# Nanobody variants against a DUF7343 domain-containing protein

Target sequence: MKTYYAPGNGNGRENTAVVLKTLKPEERSIVNVLDAHGGTYLQKYITREAGLSRLKTHRMVAALSERGIVQVEKYGNTNQVKLAKWFHDGMHQP

Starting nanobody, numbered sequentially along the chain: QVQLQESGGGLVQAGGSLRLSCAASGNTSGLYIMGWYRQAPGKEREFVAAIFRTGDTAYADSVKGRFTISRDNAKNTVYLQMNSLKPEDTAVYYCASLQDGYWGQGTQVTVSS

Modelled complex:
Amino acid sequence: MKTYYAPGNGNGRENTAVVLKTLKPEERSIVNVLDAHGGTYLQKYITREAGLSRLKTHRMVAALSERGIVQVEKYGNTNQVKLAKWFHDGMHQP
Amino acid sequence: QVQLQESGGGLVQAGGSLRLSCAASGNTSGLYIMGWYRQAPGKEREFVAAIFRTGDTAYADSVKGRFTISRDNAKNTVYLQMNSLKPEDTAVYYCASLQDGYWGQGTQVTVSS
Repeated sequence: MKTYYAPGNGNGRENTAVVLKTLKPEERSIVNVLDAHGGTYLQKYITREAGLSRLKTHRMVAALSERGIVQVEKYGNTNQVKLAKWFHDGMHQP
Repeated sequence: QVQLQESGGGLVQAGGSLRLSCAASGNTSGLYIMGWYRQAPGKEREFVAAIFRTGDTAYADSVKGRFTISRDNAKNTVYLQMNSLKPEDTAVYYCASLQDGYWGQGTQVTVSS
């Protein structure tokens, strides 16, 4: 179990903003790679573009999935990783 | 679809403690991230704390070390233990489902000097 601290702000920016502030740098990199590819990408390519090891990418994707930030589905010898709709939508709300 | 019911607010002297509860009912299967926001009169709503289904937590800087969020997933209930309360903690406290953006009706917390 981990404790995260996010700076308080005085408004109702989306709940996505709160969650984004809790991400570790590596988790943020994975989210950014996914977002750059429309919210869905293969894990093997995420590994390369995020500049992480395969093991760390696997662990971070699993952690994001357990927190409800991404969804993971087997795809051949890799995984397809998708930003959860609520989270992806919140990243792009006006 | 989801109903959030806050309880535990009230009047307390500075330095005191309160424990807020938020019971969720209805279609609770998707409640991955729950949290608390607060709003004082004439001020913008402010993030207080959040807890993930995994038990991981996040806090606003203004409350860290004084407030503790916890959850009982089996009961679909979230708690906010508020210690060392200050007058600036006075606000309506709202339970929220962060992923859905749904809010409860709020519970008033008033901290007197």

All structures and outcomes here are computed predictions, with no laboratory measurement behind them.

## Leucine in place of Ile33

Ile33, in the nanobody's CDR1 loop, rests against the target's Trp86. Can its isomer leucine do the same job?

Prediction: Binding is reduced, and the starting design remains the current lead. The variant cannot be placed on the target with confidence. Moving the side chain's branch point may spoil the fit against the tryptophan ring.

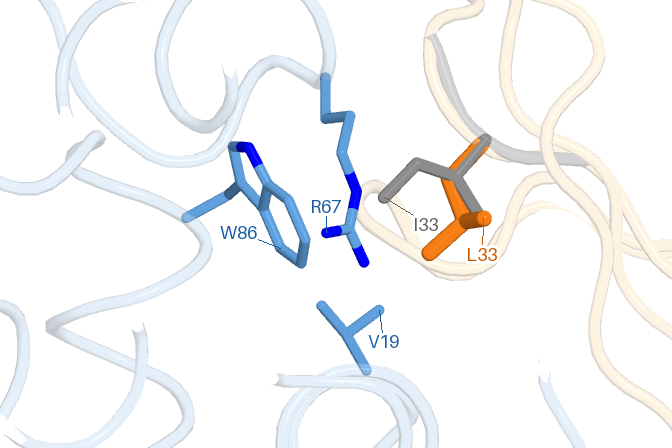
Leucine in place of Ile33, laid onto the earlier pose near the target's Val19, Arg67 and Trp86, with the old side chain gray, the new one orange and target residues blue. The close-ups each come from a single predicted structure, whose polar contacts are dashed; the text goes by what most predictions agree on, which may be fewer bonds.

## Arginine in place of Asp56, glycine in place of Gln99

Asp56 in CDR2 only grazes the target's Arg67, while Gln99 in CDR3 lies against the target's Trp86. What follows from reversing one charge and removing the other side chain?

Prediction: Affinity decreases, and no reliable binding mode emerges. Repulsion between arginines or lost packing on the tryptophan could be responsible, but the paired mutations cannot be separated.

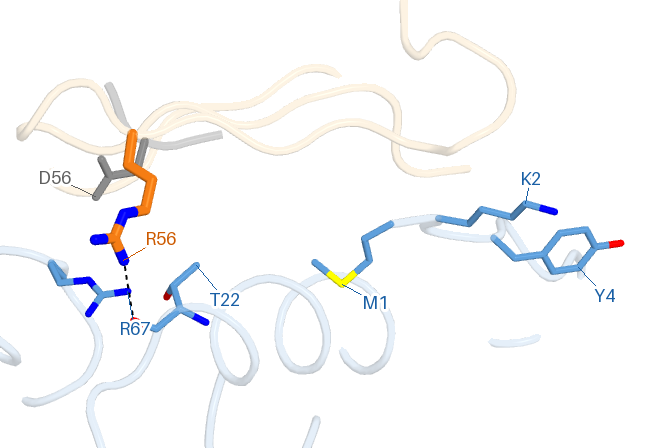
Arginine in place of Asp56, with the target's Met1, Lys2, Tyr4, Thr22 and Arg67.

## Tryptophan in place of Asp56

How does a large aromatic group compare with the nanobody's small, acidic Asp56 at the fringe of the target's Arg67?

Prediction: Binding is reduced, and the complex is uncertain. The ring may be too bulky, or the aspartate's negative charge may matter more than its marginal contact suggests.

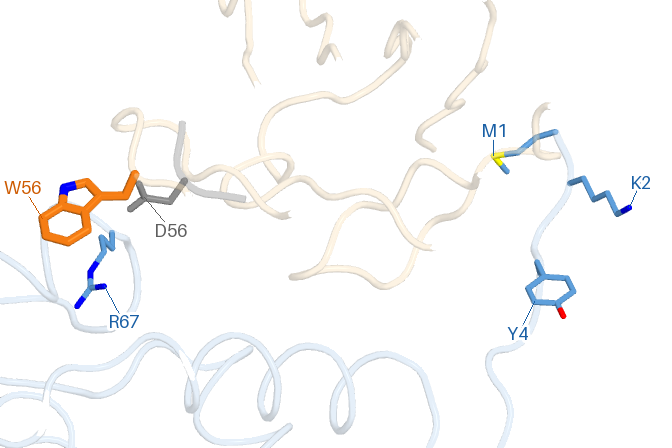
Tryptophan in place of Asp56, with the target's Met1, Lys2, Tyr4 and Arg67.

## Leucine in place of Phe52

Phe52 in CDR2 packs against the target's Val19 and Arg67. What happens if this position stays hydrophobic but loses its ring?

Prediction: Affinity decreases, with no dependable placement of the nanobody. A flat ring probably covers the valine and arginine side chains in a way that leucine cannot.

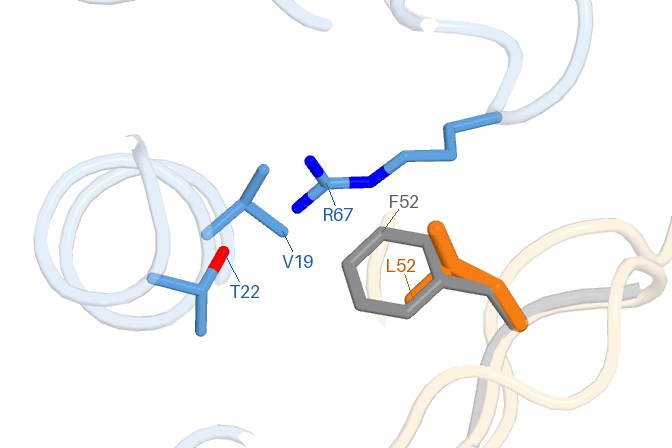
Leucine in place of Phe52, laid onto the earlier pose beside the target's Val19, Thr22 and Arg67.

## Phenylalanine in place of Leu98, threonine in place of Tyr102

Both positions lie in CDR3. Leu98 sits against the target's Asn15 and Val18 and makes a backbone hydrogen bond to Asn15, whereas Tyr102 has no consistent contact. How does this pair fare?

Prediction: Binding is greatly improved, and this variant becomes the current lead, carrying both mutations forward. Phe98 keeps the leucine's contacts, and Thr102 has no stable partner. The nanobody shifts, bringing its Tyr32 against the target's Arg67 and its framework Arg45 into a salt bridge with the target's Glu14. The ring may seat better on the helix, although neither mutation is tested alone.

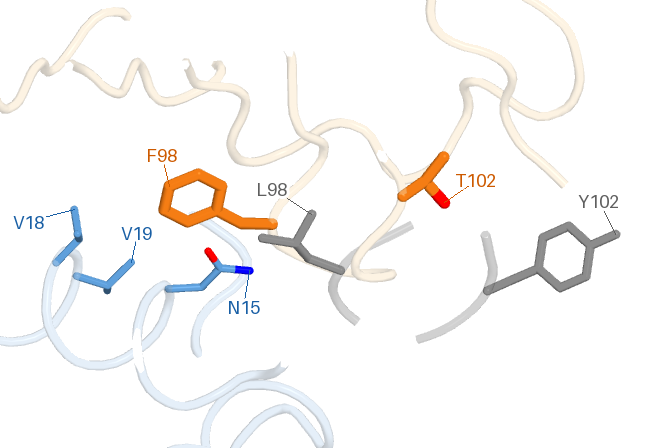
Phenylalanine in place of Leu98 and threonine in place of Tyr102, with the target's Asn15, Val18 and Val19.

## Threonine in place of Asp56

The nanobody's Asp56 still only brushes the target's Arg67. What does a neutral residue of similar size do here?

Prediction: Affinity decreases relative to the current lead. Thr56 makes the same faint contact, so contacts alone do not explain the result. Every replacement so far removes the negative charge, suggesting a useful attraction to the arginine.

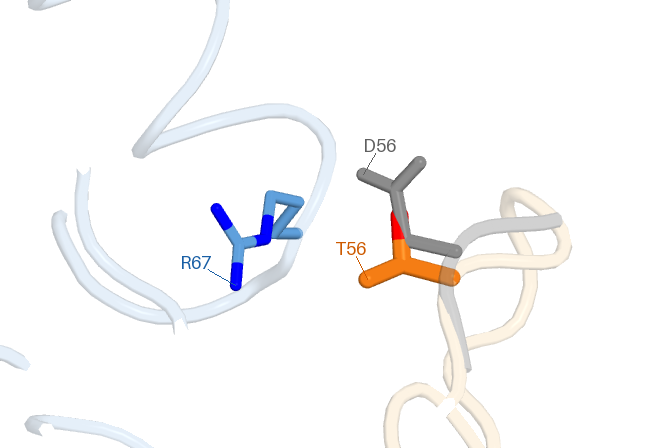
Threonine in place of Asp56, beside the target's Arg67.

## Threonine in place of Tyr32, tryptophan in place of Phe98

Tyr32 in CDR1 covers the target's Glu66, Arg67 and Gly68. The nanobody's Phe98 packs against the target's Asn15 and Val18, with a backbone hydrogen bond to Asn15. What if one side chain shrinks while the other grows?

Prediction: Binding is sharply reduced, leaving no trustworthy complex. Threonine may cover too little surface, tryptophan may crowd the helix, or both.

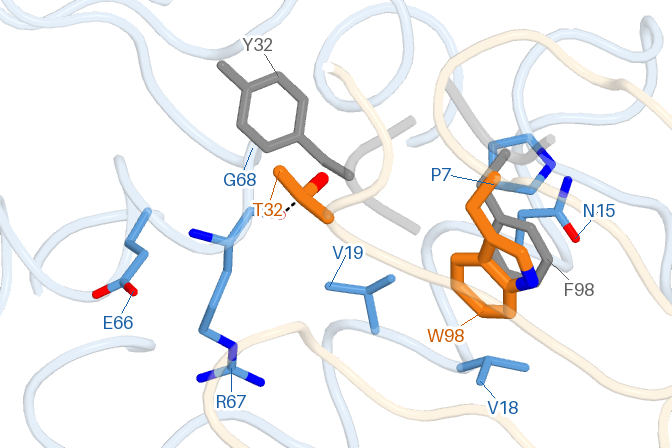
Threonine in place of Tyr32 and tryptophan in place of Phe98, with the target's Pro7, Asn15, Val18, Val19, Glu66, Arg67 and Gly68.

## Glutamine in place of Phe52

In the current lead, Phe52 touches the target's Val19, Thr22 and Arg67. How does a flexible polar side chain suit this mixed surface?

Prediction: Affinity decreases steeply, and the nanobody's position is unresolved. Glutamine could offer hydrogen bonds but, like leucine, lacks the aromatic face this patch seems to favor.

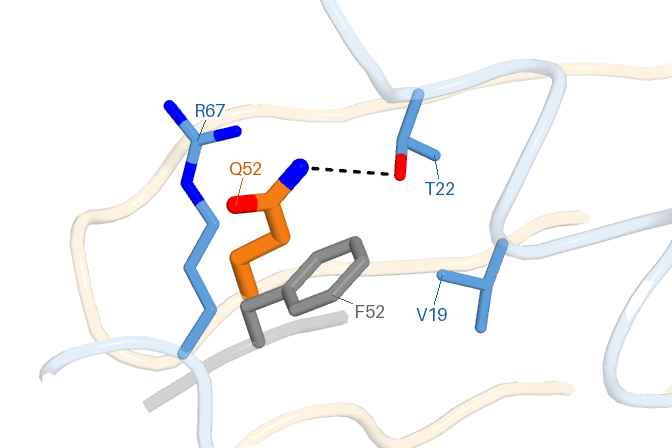
Glutamine in place of Phe52, with the target's Val19, Thr22 and Arg67.

## Leucine in place of Ala58

Ala58 in CDR2 just reaches the target's Val18 and Thr22. What does a longer hydrophobic side chain do?

Prediction: Binding is reduced, so alanine stays. Leu58 packs against the target's Thr22, but the nanobody's Phe52 loses its contact with that residue. The added bulk may disturb the neighboring ring's fit.

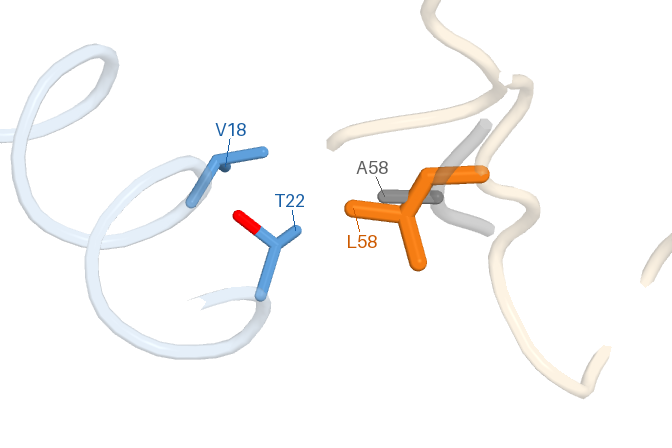
Leucine in place of Ala58, with the target's Val18 and Thr22.

## Tyrosine in place of Phe52

The nanobody's Phe52 lies across the target's Val19, Thr22 and Arg67. Does adding a hydroxyl to the ring matter?

Prediction: Binding is essentially unchanged, and the current lead keeps phenylalanine. Tyr52 packs against the target's Thr22 and Arg67 and hydrogen-bonds to Thr22, but gives up the Val19 contact. Gain and loss may cancel, with the ring preserving the main fit.

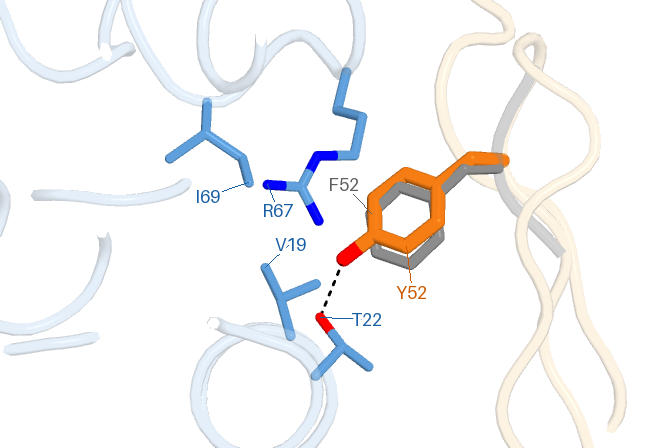
Tyrosine in place of Phe52, with the target's Val19, Thr22, Arg67 and Ile69.

## Isoleucine in place of Gln99

The nanobody's polar Gln99 leans on the target's Trp86. How does a hydrophobic partner for that ring compare?

Prediction: Affinity decreases, and glutamine is retained. Ile99 still packs against the tryptophan, so the contacts give no clear explanation. Branching close to the backbone may suit this loop less well than glutamine's flexibility.

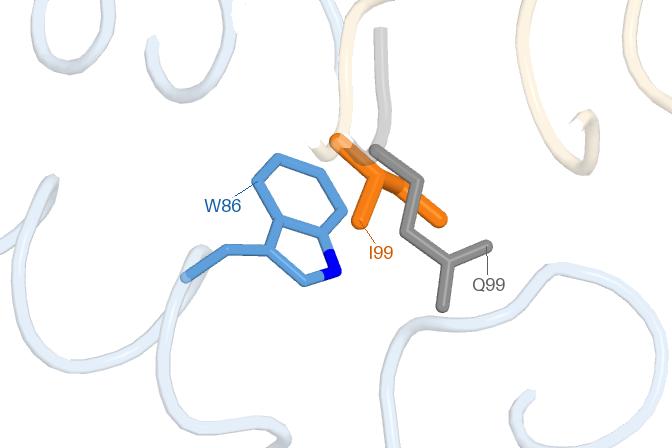
Isoleucine in place of Gln99, beside the target's Trp86.

## Lysine in place of Arg53

Arg53 in CDR2 makes no lasting contact with the target. Does exchanging one positive side chain for another have any effect?

Prediction: Binding is improved, and Lys53 joins the current lead. The nanobody settles into a shifted position, although lysine has no steady contact either. The contacts leave the gain unexplained, and an indirect effect on the loop is only a possibility.

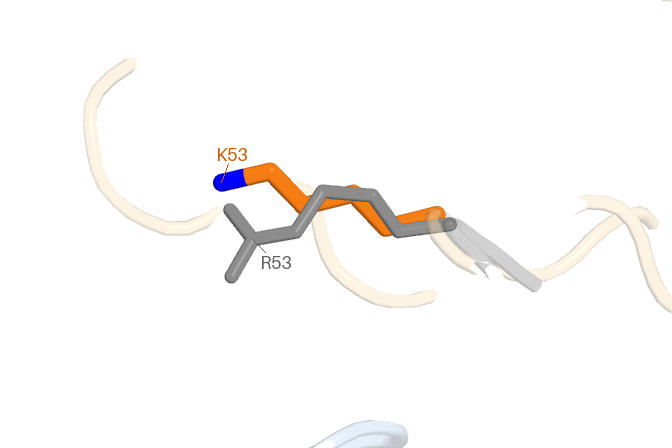
Lysine in place of Arg53, with no target residue close enough to be drawn.

## Methionine in place of Ala50, tyrosine in place of Gln99

Ala50 in CDR2 skims the target's Val18, and Gln99 in CDR3 rests on the target's Trp86. What comes of enlarging both?

Prediction: Binding is greatly reduced. Met50 packs against the target's Val18 and Val19, and Tyr99 against its Trp86, but the nanobody moves. Its Tyr37 packing and Arg45 salt bridge with the target's Glu14 disappear, as does the backbone hydrogen bond from its Phe98 to the target's Asn15. Either mutation, or both, may lever it away from these anchors.

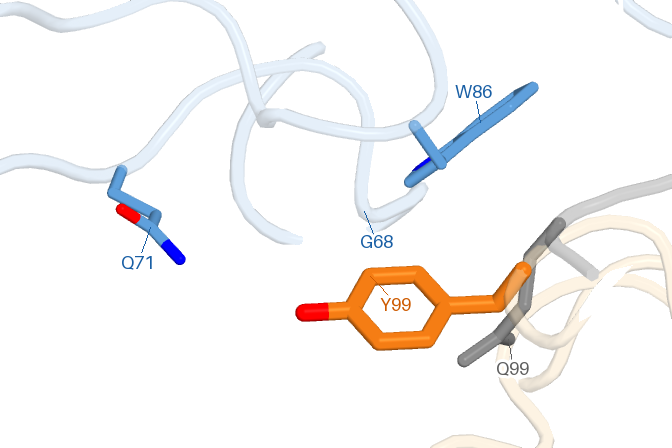
Tyrosine in place of Gln99, with the target's Gly68, Gln71 and Trp86.

## Isoleucine in place of Phe98

The nanobody's Phe98 now touches the target's Asn15, Val18, Val19 and Trp86, and keeps its backbone hydrogen bond to Asn15. Can a branched aliphatic residue fill this role?

Prediction: Affinity decreases markedly, and no convincing complex forms. Isoleucine probably lacks the ring's reach and shape. This supports a role for phenylalanine in the earlier gain over leucine, without isolating it.

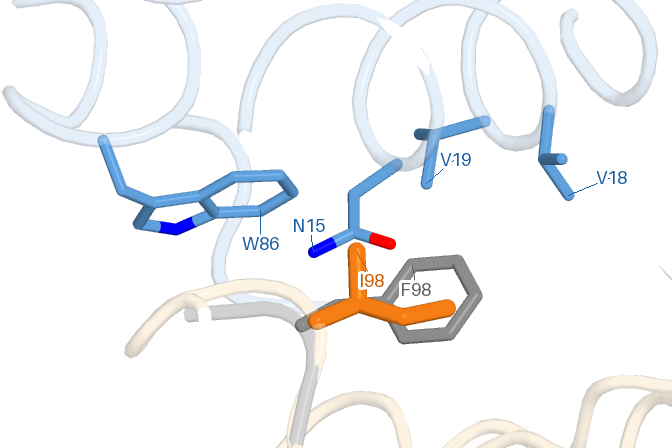
Isoleucine in place of Phe98, laid onto the earlier pose near the target's Asn15, Val18, Val19 and Trp86.

## Leucine in place of Phe52, in the current lead

The nanobody has changed at positions 53, 98 and 102 since this mutation was first tried, and its Phe52 meets the target's Val19, Thr22 and Arg67. How does leucine fare in this setting?

Prediction: Binding is strongly reduced, again without a reliable placement. The apparent need for a ring persists despite the changes elsewhere.

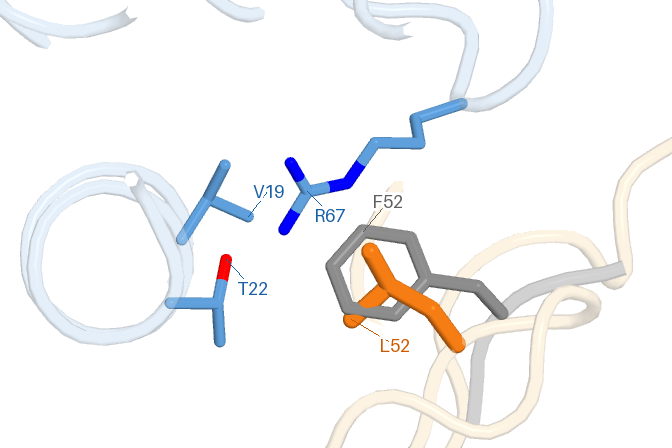
Leucine in place of Phe52, with the target's Val19, Thr22 and Arg67.

## Leucine in place of Ala50

The nanobody's Ala50 makes only glancing contact with the target's Val18. What happens when it is enlarged with no accompanying mutation?

Prediction: Affinity increases, making this variant the current lead. Leu50 lightly touches the target's Val18, Val19 and Thr22. As the nanobody shifts, its Ile33 gains packing on the target's Val19, and its framework Trp103 on the target's Gly10. Leucine may fill spare room and reseat the interface. The earlier methionine came paired with Tyr99, so that result does not show that this position must stay small.

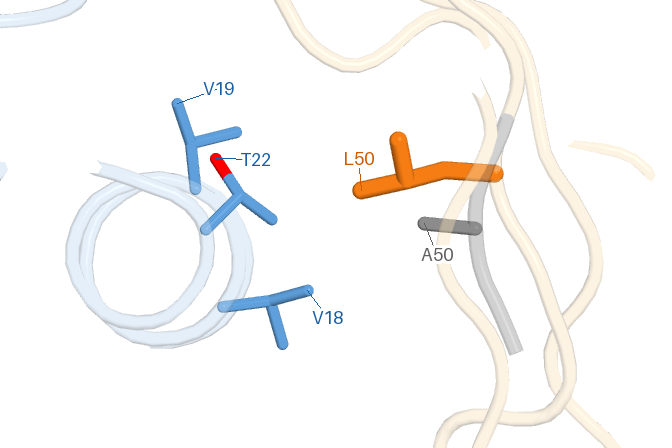
Leucine in place of Ala50, with the target's Val18, Val19 and Thr22.

## Asparagine in place of Phe52

With Leu50 nearby, the nanobody's Phe52 packs against the target's Val19 and Arg67. How does a short amide perform here?

Prediction: Affinity decreases substantially, and the binding mode becomes uncertain. Like leucine and glutamine, asparagine probably cannot replace the ring's broad face. Phenylalanine stays.

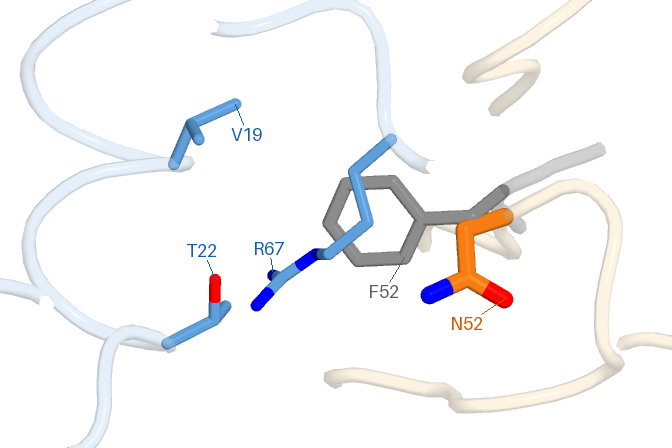
Asparagine in place of Phe52, with the target's Val19, Thr22 and Arg67.

## What the target wants from a binder

The best design overall has leucine in place of Ala50, lysine in place of Arg53, phenylalanine in place of Leu98 and threonine in place of Tyr102. Its predicted binding is greatly improved over the start, and its interface is modelled with confidence.

Final nanobody: QVQLQESGGGLVQAGGSLRLSCAASGNTSGLYIMGWYRQAPGKEREFVALIFKTGDTAYADSVKGRFTISRDNAKNTVYLQMNSLKPEDTAVYYCASFQDGTWGQGTQVTVSS

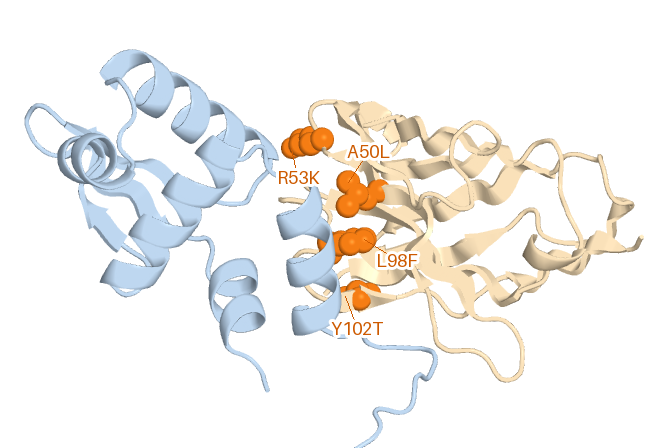
The whole final complex, with the target pale blue, the nanobody pale orange and side chains that differ from the start as orange spheres.

The predictions favor hydrophobic cover for the target's helical Val18 and Val19, supplied by the nanobody's Ile33, Phe47, Phe52 and Phe98, with Leu50 alongside. Position 52 needs an aromatic ring, phenylalanine or tyrosine, which also meets the target's Arg67. Position 98 does best with phenylalanine among the residues tried. The nanobody's Tyr32 covers the target's Glu66 to Gly68, while its Ile33 and Gln99 flank the target's Trp86.

Polar anchors complete the modelled interface. The nanobody's Arg45 pairs with the target's Glu14, and its Tyr37 and Phe98 backbone hydrogen-bond to the target's Asn15. Its Gly101 and Trp103 make backbone hydrogen bonds with the target's loop at Gly10 and Gly8, respectively.

The predictions favor keeping the nanobody's acidic Asp56, small Ala58 and flexible Gln99, along with Lys53, whose benefit is unexplained. They argue against leucine at 33, isoleucine at 98, non-aromatic residues at 52, and added bulk that gains local packing at the expense of established contacts.